Tuning an antibody against a tail assembly chaperone

A glutamine sits on a helix of the tail assembly chaperone E/41/14-like protein from Hyphomicrobiales, between a short loop and a patch of hydrophobic side chains. This surface was the target for an antibody Fv, made of heavy (HC) and light (LC) variable domains. All structures here were computed, as was every verdict on whether binding went up, went down or held steady.

The target sequence, possibly one domain of the protein: MTTVTLSKPISHGDKEITSLTFHEPTVGDLIAGETVGGASKTGQVAATLAAMADIPYPVFKTISARDFIRIDRDTKDLVGNVEQDGTK

The starting antibody: VH: EVQLVESGGGLVQPGGSLRLSCAASGFDIDLSIMSWVRQAPGKGLEWVATIVGWMGATYYLDSVKGRFTISRDSSKNTLYLQMNSLRAEDTAVYYCAPITPFGMKYWGQGTLVTVSS VL: DIQMTQSPSSLSASVGDRVTITCKASQNIRNKVAWYQQKPGKAPKTLIYLASTLETGVPSRFSGSGSGTDFTLTISSLQPEDFATYFCLQFYRMPLTFGQGTKVEIK

Predicted structure:
């Protein structure tokens, strides 16, 4: 598991969220990225991360861009190996 | 309509290399979870590798880690499996298939890899 | 890793028989099981997904049940076209794992 402290807290209902804890994804979490994230890579990444943190995607979408970048960096070890892009 | 066509199989000596291709149509592999599954002659099915299209995250069967590389070419909507340091135990028909909420529904016809002296 | 132990490895049956095939997962996989039929020289064909949901176009004599760790595929009245090999798949966590297969042969 990886916990990330947000530089800008977000809201879920009346509750303030100041940190998020990410778990290794199940196959279901990866599938949620595809089905919830829409037809874009960025949306699917964000929806996958939201599933890994057990929060609704609309709530996760309110994180700052700075915190998103930190989250993406700090959760790399939870999601398989980094692919070598394009082999041509 | 979803279609998957594997190619690139053949006869190769132990220690050799092959690259398998899976041409996909009817969906975007960059927005999908794509897998290779193999079946040795007369044997069961064995998952080999998965790539998560939107993240580039890859997962491998332990016995192929370091020898096989799953990748894709987005411009051709084509999935690849680079197989190096091949062993006799890698002899199999190789299928590509997306993972969906309903498991692996769509399969190609497979491509045979034979590793023998 | 999640092991899927499928039994039996083979069985002989007659047309009209009720056939039961089981898969046991080494840990709780919820309902993330699919069942496949495979005939020689062909790719696997989906029968059942999410443990109990029948795939479109699959005859109603096929059914699936179970949750957690114990899963069953049932053919209520075996037909000539049902002589094939059957596999379960868990798709809850990587690595994905299949059962060893069950060959259903004519008696």
């Amino acid at each position: 598991m990886t916990t990330v402290t947000l530089s800008k807290p977000i809201s879920h209902g009346d509750k303030e969220i100041t940190s998020l804890t990410f778990h290794e994804p199940t196959v279901g979490d990866l599938i949620a990225g595809e089905t919830v994230g829409g037809a874009s890579k960025t949306g699917q990444v964000a929806a996958t991360l939201a599933a890994m943190a057990d929060i609704p995607y609309p709530v996760f979408k309110t994180i700052s861009a700075r915190d998103f970048i930190r989250i993406d960096r700090d959760t790399k070890d939870l999601v398989g190996n980094v692919e070598q892009d394009g082999t041509k | 309509e979803v279609q998957l066509v594997e190619s690139g199989g053949g006869l190769v000596q132990p220690g050799g290399s092959l690259r398998l291709s899976c041409a996909a149509s009817g969906f975007d592999i960059d927005l999908s979870i794509m897998s290779w599954v193999r079946q040795a002659p007369g044997k069961g099915l064995e998952w080999v590798a998965t790539i998560v299209g939107w993240m580039g995250a890859t997962y491998y069967l332990d016995s192929v880690k370091g020898r096989f590389t799953i990748s894709r070419d987005s411009s051709k909507n084509t999935l690849y499996l680079q197989m190096n340091s091949l062993r006799a135990e890698d002899t199999a028909v190789y299928y590509c298939a997306p993972i969906t909420p309903f498991g692996m529904k769509y399969w190609g016809q497979g491509t045979l890899v034979t590793v023998s002296s | 890793d999640i092991q899927m132990t499928q039994s039996p490895s083979s069985l002989s049956a007659s047309v009209g028989d009720r056939v039961t095939i089981t898969c046991k997962a080494s840990q709780n996989i919820r309902n993330k099981v699919a069942w496949y039929q495979q005939k020689p020289g062909k790719a696997p064909k989906t029968l059942i997904y999410l443990a109990s949901t029948l795939e479109t176009g699959v005859p109603s004599r096929f059914s699936g049940s179970g949750s957690g760790t114990d899963f069953t595929l049932t053919i209520s009245s075996l037909q000539p076209e049902d002589f094939a090999t059957y596999f379960c798949l868990q798709f809850y966590r990587m690595p994905l794992t299949f059962g060893q297969g069950t060959k259903v042969e004519i008696k």

Numbering runs sequentially along each chain, and residues without an HC or LC label belong to the target. That glutamine is Gln44. In the starting model, HC Leu31 lay against it, while HC Trp54 in CDR-H2 hydrogen-bonded to its backbone and to Thr48 and packed against Leu30, Gly33, Glu34, Lys41 and Val45. The rest of CDR-H2 ran alongside the target's loop from Val79 to Glu83. HC Ile33 and HC Pro101 met Ile31, and CDR-L3 rested on Thr26 and Val27. Each trial was built on the best design so far and compared with it.

The first trial made the change HC Ala57Val in CDR-H2, and predicted affinity fell. Valine touched Val79 just as alanine had. Elsewhere, HC Tyr59 gained Leu30 and LC Arg93 bonded to the Glu24 backbone, but HC Leu31 lost Ser40 and Lys41, and HC Met55 lost Val45. The branched side chain may have nudged the antibody out of position.

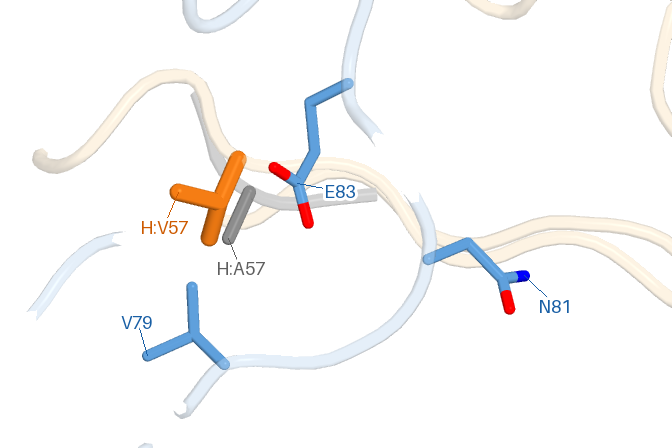
HC Ala57Val near Val79, Asn81 and Glu83, with the old side chain in gray, the new one in orange and target residues in blue. Only one of the repeated predictions is pictured each time, with dashes for its possible hydrogen bonds; a bond that most other predictions lack is treated as absent in the text.

With HC Ala57Glu + LC Arg93Val, predicted affinity was far lower. The model no longer settled on a reliable arrangement, so there were no new contacts to read. Placing a carboxylate against hydrophobic Val79 could be costly, as could shortening the CDR-L3 side chain that lay on Thr26, but this trial could not separate the two.

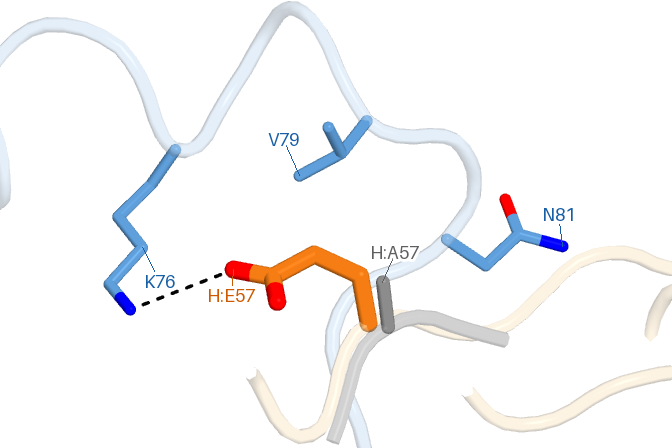
HC Ala57Glu with Lys76, Val79 and Asn81.

HC Pro101Ile, in CDR-H3, left predicted affinity about the same. Proline had packed against Ile31, whereas isoleucine only grazed it. That contact was apparently a modest contributor, and the design kept its proline.

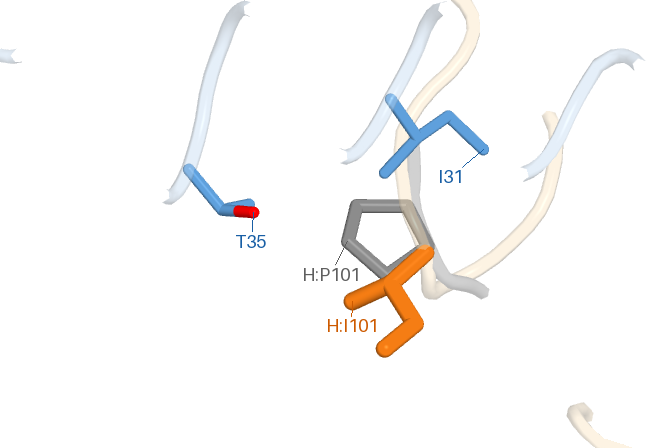
HC Pro101Ile beside Ile31 and Thr35.

The next trial, LC Leu96Ser in CDR-L3, was predicted to bind far worse. Both side chains made only glancing contact with Val27, so direct contact does not explain the drop. However, LC Tyr92 and LC Arg93 both came off Thr26, and HC Met55 left Val45. This position commonly lies where the two antibody domains meet, and the leucine may have supported the loops from behind.

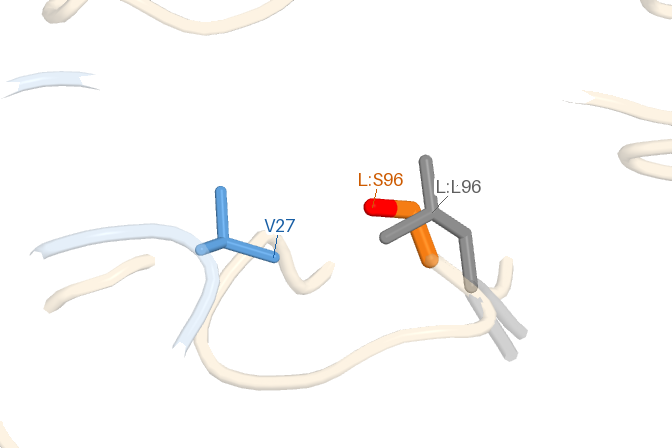
LC Leu96Ser near Val27.

HC Ile33Asn + LC Arg93Lys underperformed badly in silico, and the complex could not be modelled with confidence. The isoleucine, in CDR-H1, had covered Leu30 and Ile31, where a polar amide would be a poor substitute for hydrocarbon. Lysine preserved the charge in CDR-L3, making asparagine the likelier cause, though neither change was tested alone.

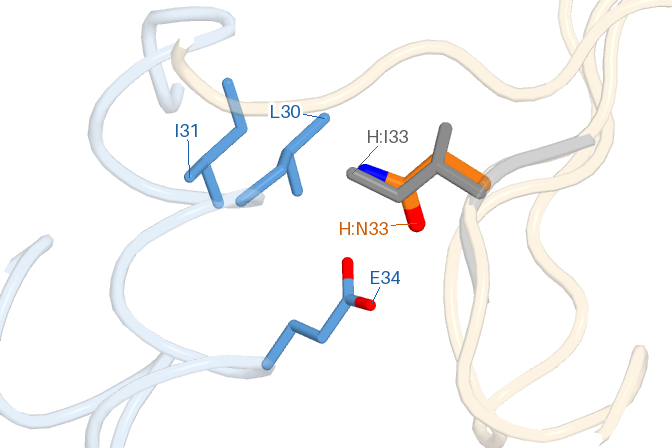
HC Ile33Asn with Leu30, Ile31 and Glu34, the variant overlaid on the earlier design's pose.

Predicted affinity for HC Trp54Gln + HC Gly56His was lower. Glutamine kept only the packing against Gln44, giving up the tryptophan's hydrogen bonds and its broad footprint on the helices. Histidine brushed Gln84 and lacked the glycine's backbone bond to Glu83. New contacts with Asn81 did not compensate. Losing the large indole ring seems the natural explanation, although the histidine may have contributed.

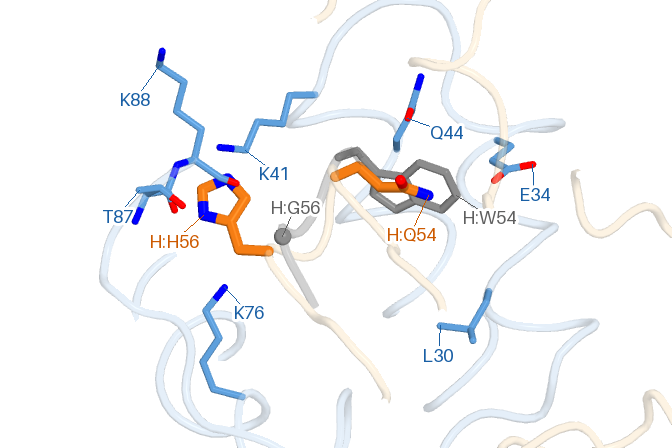
HC Trp54Gln + HC Gly56His among Leu30, Glu34, Lys41, Gln44, Lys76, Thr87 and Lys88.

HC Ser32His, in CDR-H1, made no real difference to predicted affinity. Histidine packed against Glu34, which serine had hardly reached, and the HC Leu31 backbone gained a hydrogen bond to Gln44. The extra contact brought no evident benefit, so serine stayed.

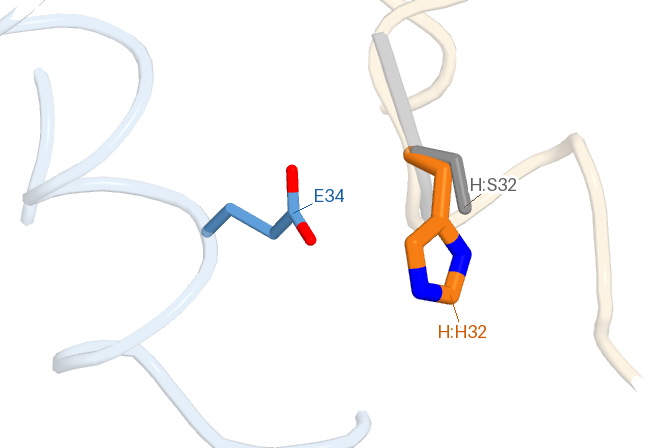
HC Ser32His next to Glu34.

When the same loop received HC Leu31Ser + HC Ser32Asp, predicted affinity fell sharply. Leucine had spanned Ala39, Ser40, Lys41 and Gln44, while the short serine merely skimmed Glu34 and Gln44. The aspartate brought a negative charge close to Glu34, and HC Trp54 lost its bond to the Gln44 backbone. Lost packing and charge repulsion could both have played a part.

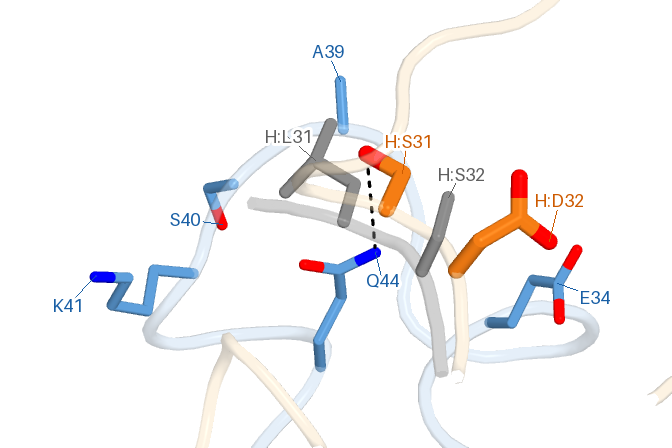
HC Leu31Ser + HC Ser32Asp with Glu34, Ala39, Ser40, Lys41 and Gln44.

The following trial made the single change HC Leu31Arg, and predicted affinity rose. Arginine gave up Ser40 and Lys41 but still packed against Ala39 and Gln44, and it added hydrogen bonds to Gln44 and the backbone of Gly38 and Ala39. Its long stem can pack much like leucine while its guanidinium tip donates to backbone carbonyls, which probably suited this loop. HC Tyr59 also gained Leu30, and Lys41 drew away from HC Asp30, HC Trp54 and the like-charged HC Arg72. This became the best design so far.

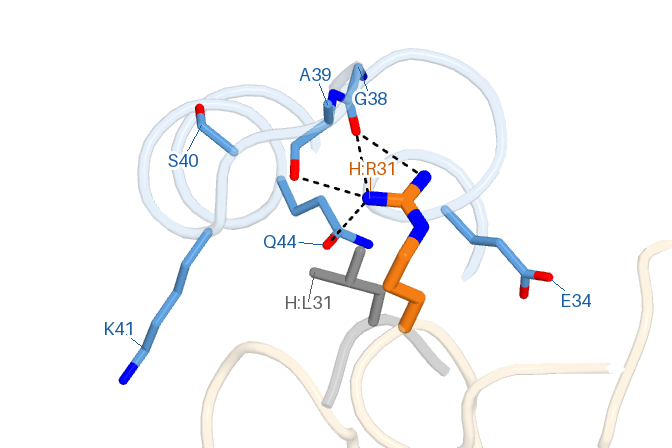
HC Leu31Arg with Glu34, Gly38, Ala39, Ser40, Lys41 and Gln44.

On that background, HC Ser32Asp alone was predicted to bind worse. The carboxylate again sat near Glu34, and no other contacts shifted. Since both serine and the larger histidine had been acceptable here, repulsion between the acids is a more convincing explanation than size.

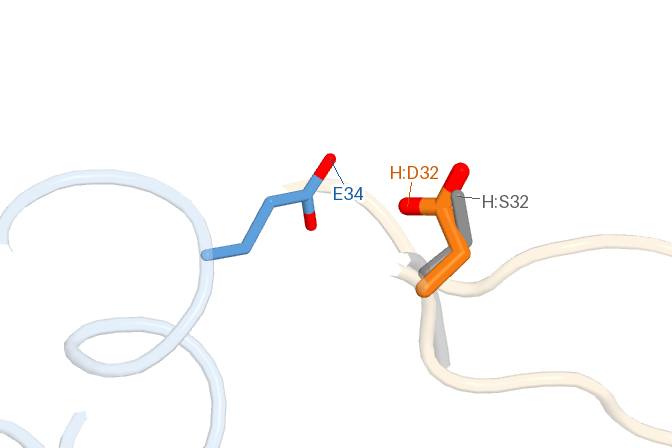
HC Ser32Asp beside Glu34.

HC Thr100Glu + LC Arg93Lys underperformed in silico. The CDR-H3 threonine had lightly touched Ile31, and its replacement put an acid near Glu34 from another direction. Lysine stayed on Thr26 but lacked the hydrogen bond that arginine was now making to the Glu24 backbone. HC Tyr59 also switched its backbone partner from Gly80 to Val79. Either change could have accounted for the decline.

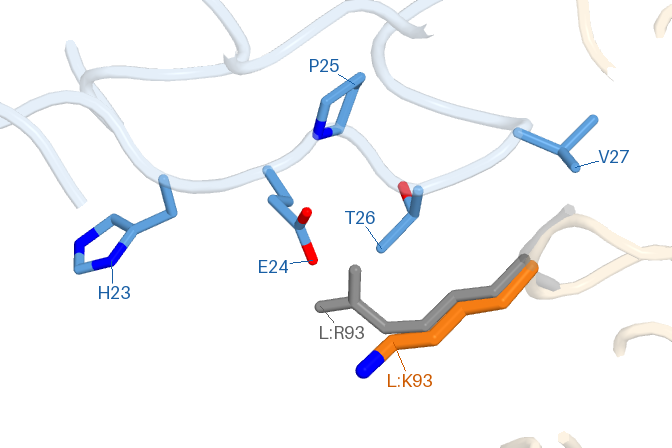
LC Arg93Lys with His23, Glu24, Pro25, Thr26 and Val27.

After HC Ile99Leu, also in CDR-H3, predicted affinity held steady. Isoleucine had been at the fringe of Val27, Ile31 and Glu34, whereas leucine packed more firmly against Val27 alone. The similar hydrophobic side chains seemed interchangeable, and the change was not kept.

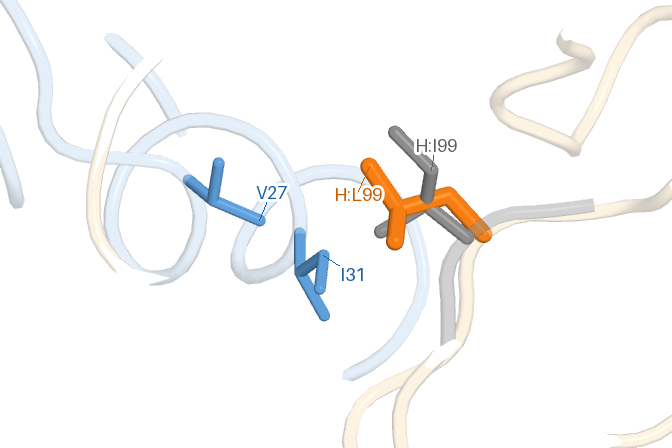
HC Ile99Leu near Val27 and Ile31.

The pair HC Gly56Asp + LC Phe91Leu outperformed the best design so far in silico. HC position 56 had no persistent target contact just before or after the change, and LC position 91, in CDR-L3, only grazed Val27 either way. The gains appeared around Asn81: HC Tyr59 packed against it, and framework residues HC Tyr60 and HC Lys65 hydrogen-bonded to it, while HC Met55 lost Val45. An indirect adjustment of loop shape or docking angle is plausible, but neither change could be credited alone. Both were carried forward.

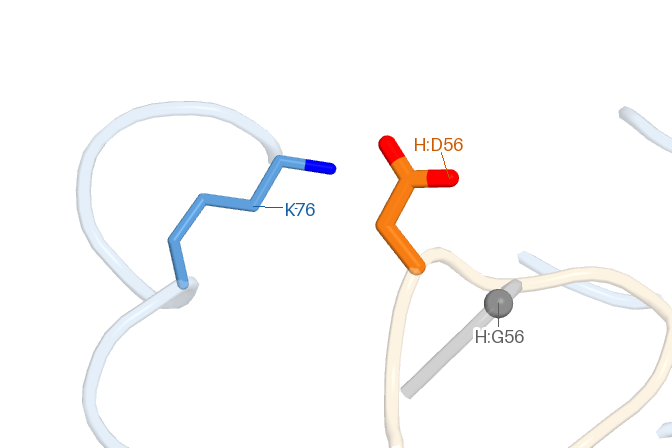
HC Gly56Asp with Lys76.

Predicted affinity was essentially unchanged by LC Tyr92His + LC Arg93Val. Histidine preserved the packing on Thr26 and the backbone-to-backbone bond with Val27, which needs no particular side chain. Valine stayed on Thr26 but lost the bond to Glu24, while LC Met94 picked up Val27. The pair was not kept. Its tolerance here points toward the glutamate as the problem in HC Ala57Glu + LC Arg93Val, though the backgrounds differed.

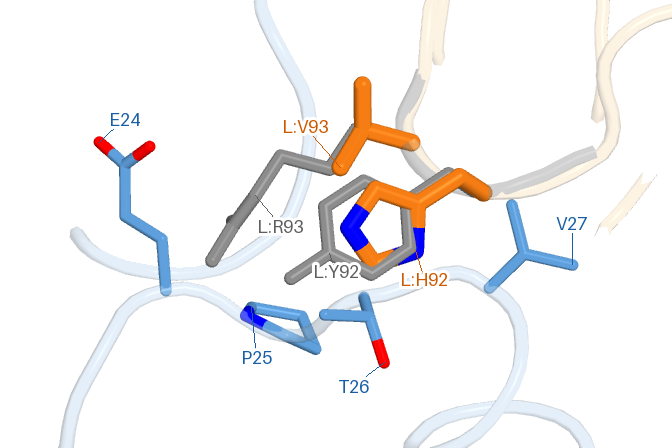
LC Tyr92His + LC Arg93Val along Glu24, Pro25, Thr26 and Val27.

HC Thr58Val, in CDR-H2, was predicted to bind about as well as the best design so far. Both residues made the same main-chain hydrogen bond with Asn81, so the threonine's hydroxyl appeared dispensable. With nothing gained, threonine remained.

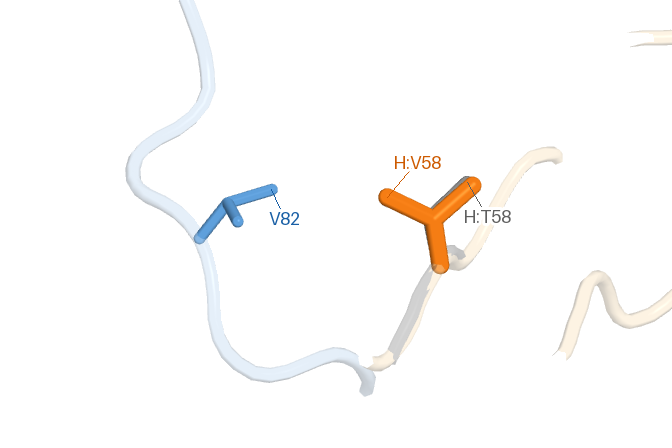
HC Thr58Val beside Val82.

One position along, HC Tyr59Arg lowered predicted affinity. Tyrosine had packed against Leu30, Gly80 and Asn81 and bonded to the Gly80 backbone. Arginine formed a salt bridge with Glu24, bonded to the backbone of Leu78 and Val79, and lay along Val79 to Asn81, but it left Leu30. Exposed polar contacts must compete with water, and these may have been worth less than an aromatic ring covering the leucine.

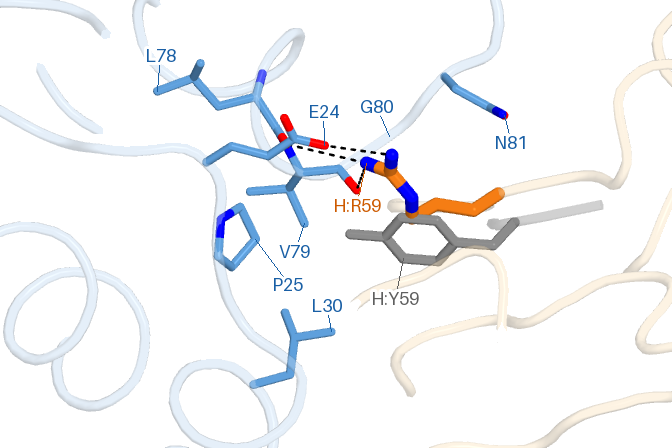
HC Tyr59Arg among Glu24, Pro25, Leu30, Leu78, Val79, Gly80 and Asn81.

HC Ile33Leu + LC Leu91Phe, which restored the original light chain, left predicted affinity level. The new leucine held Leu30 but lost Ile31, and phenylalanine remained at the edge of Val27. Meanwhile HC Met55 met Val45, HC Tyr59 met Val79 and LC Met94 met Val27. This hints that LC Leu91 was not essential to the earlier gain, although the accompanying change leaves that uncertain. Neither change was adopted.

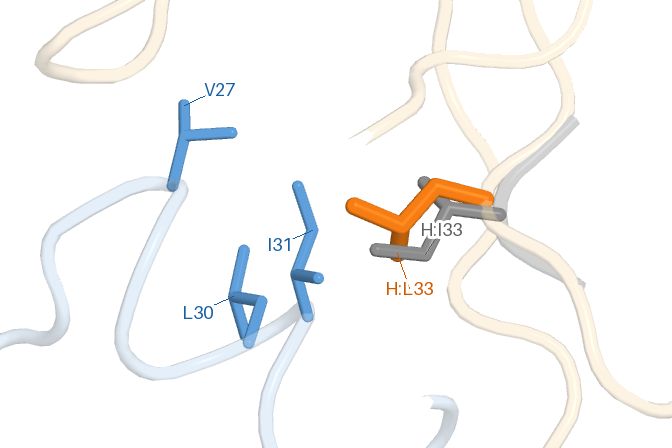
HC Ile33Leu with Val27, Leu30 and Ile31.

The best design overall carried HC Leu31Arg + HC Gly56Asp + LC Phe91Leu. Its predicted affinity was far higher than that of the starting antibody, and its interface was modelled with confidence.

The final sequences: VH: EVQLVESGGGLVQPGGSLRLSCAASGFDIDRSIMSWVRQAPGKGLEWVATIVGWMDATYYLDSVKGRFTISRDSSKNTLYLQMNSLRAEDTAVYYCAPITPFGMKYWGQGTLVTVSS VL: DIQMTQSPSSLSASVGDRVTITCKASQNIRNKVAWYQQKPGKAPKTLIYLASTLETGVPSRFSGSGSGTDFTLTISSLQPEDFATYFCLQLYRMPLTFGQGTKVEIK

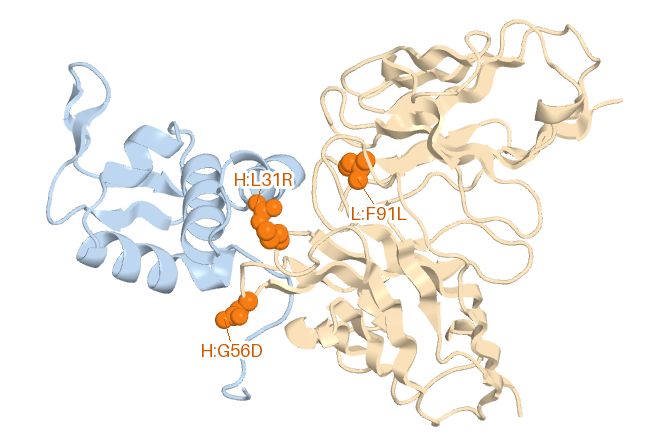
The whole final complex, with the target in pale blue, the antibody in pale orange and the side chains that differ from the start as orange spheres.

For this target, the predictions favor a hydrophobic center bordered by hydrogen bonds to the backbone. HC Trp54 supplies a broad ring across Leu30, Gln44 and Val45, along with a bond to Thr48. Around it, the models favor an aliphatic residue at HC 33 for Leu30 and Ile31, an aromatic one at HC 59 between Leu30 and Gly80, and a small alanine at HC 57 against Val79.

At one edge, they favor a long hydrogen-bond donor at HC 31, where arginine reaches the Gly38 backbone while packing on Gln44. At another, HC 58, 60 and 65 hold Asn81, an arrangement seen once HC Asp56 and LC Leu91 were in place together. CDR-L3 holds Thr26 and Val27 with some freedom at LC 92 and 93, but appears to need a substantial hydrophobic residue at LC 96.

The predictions discourage acids near Glu34, most clearly at HC 32 and possibly at HC 100. They also weigh against extra bulk at HC 57 and against trading the hydrophobic cover over Leu30 for polar side chains, even one that offers a salt bridge.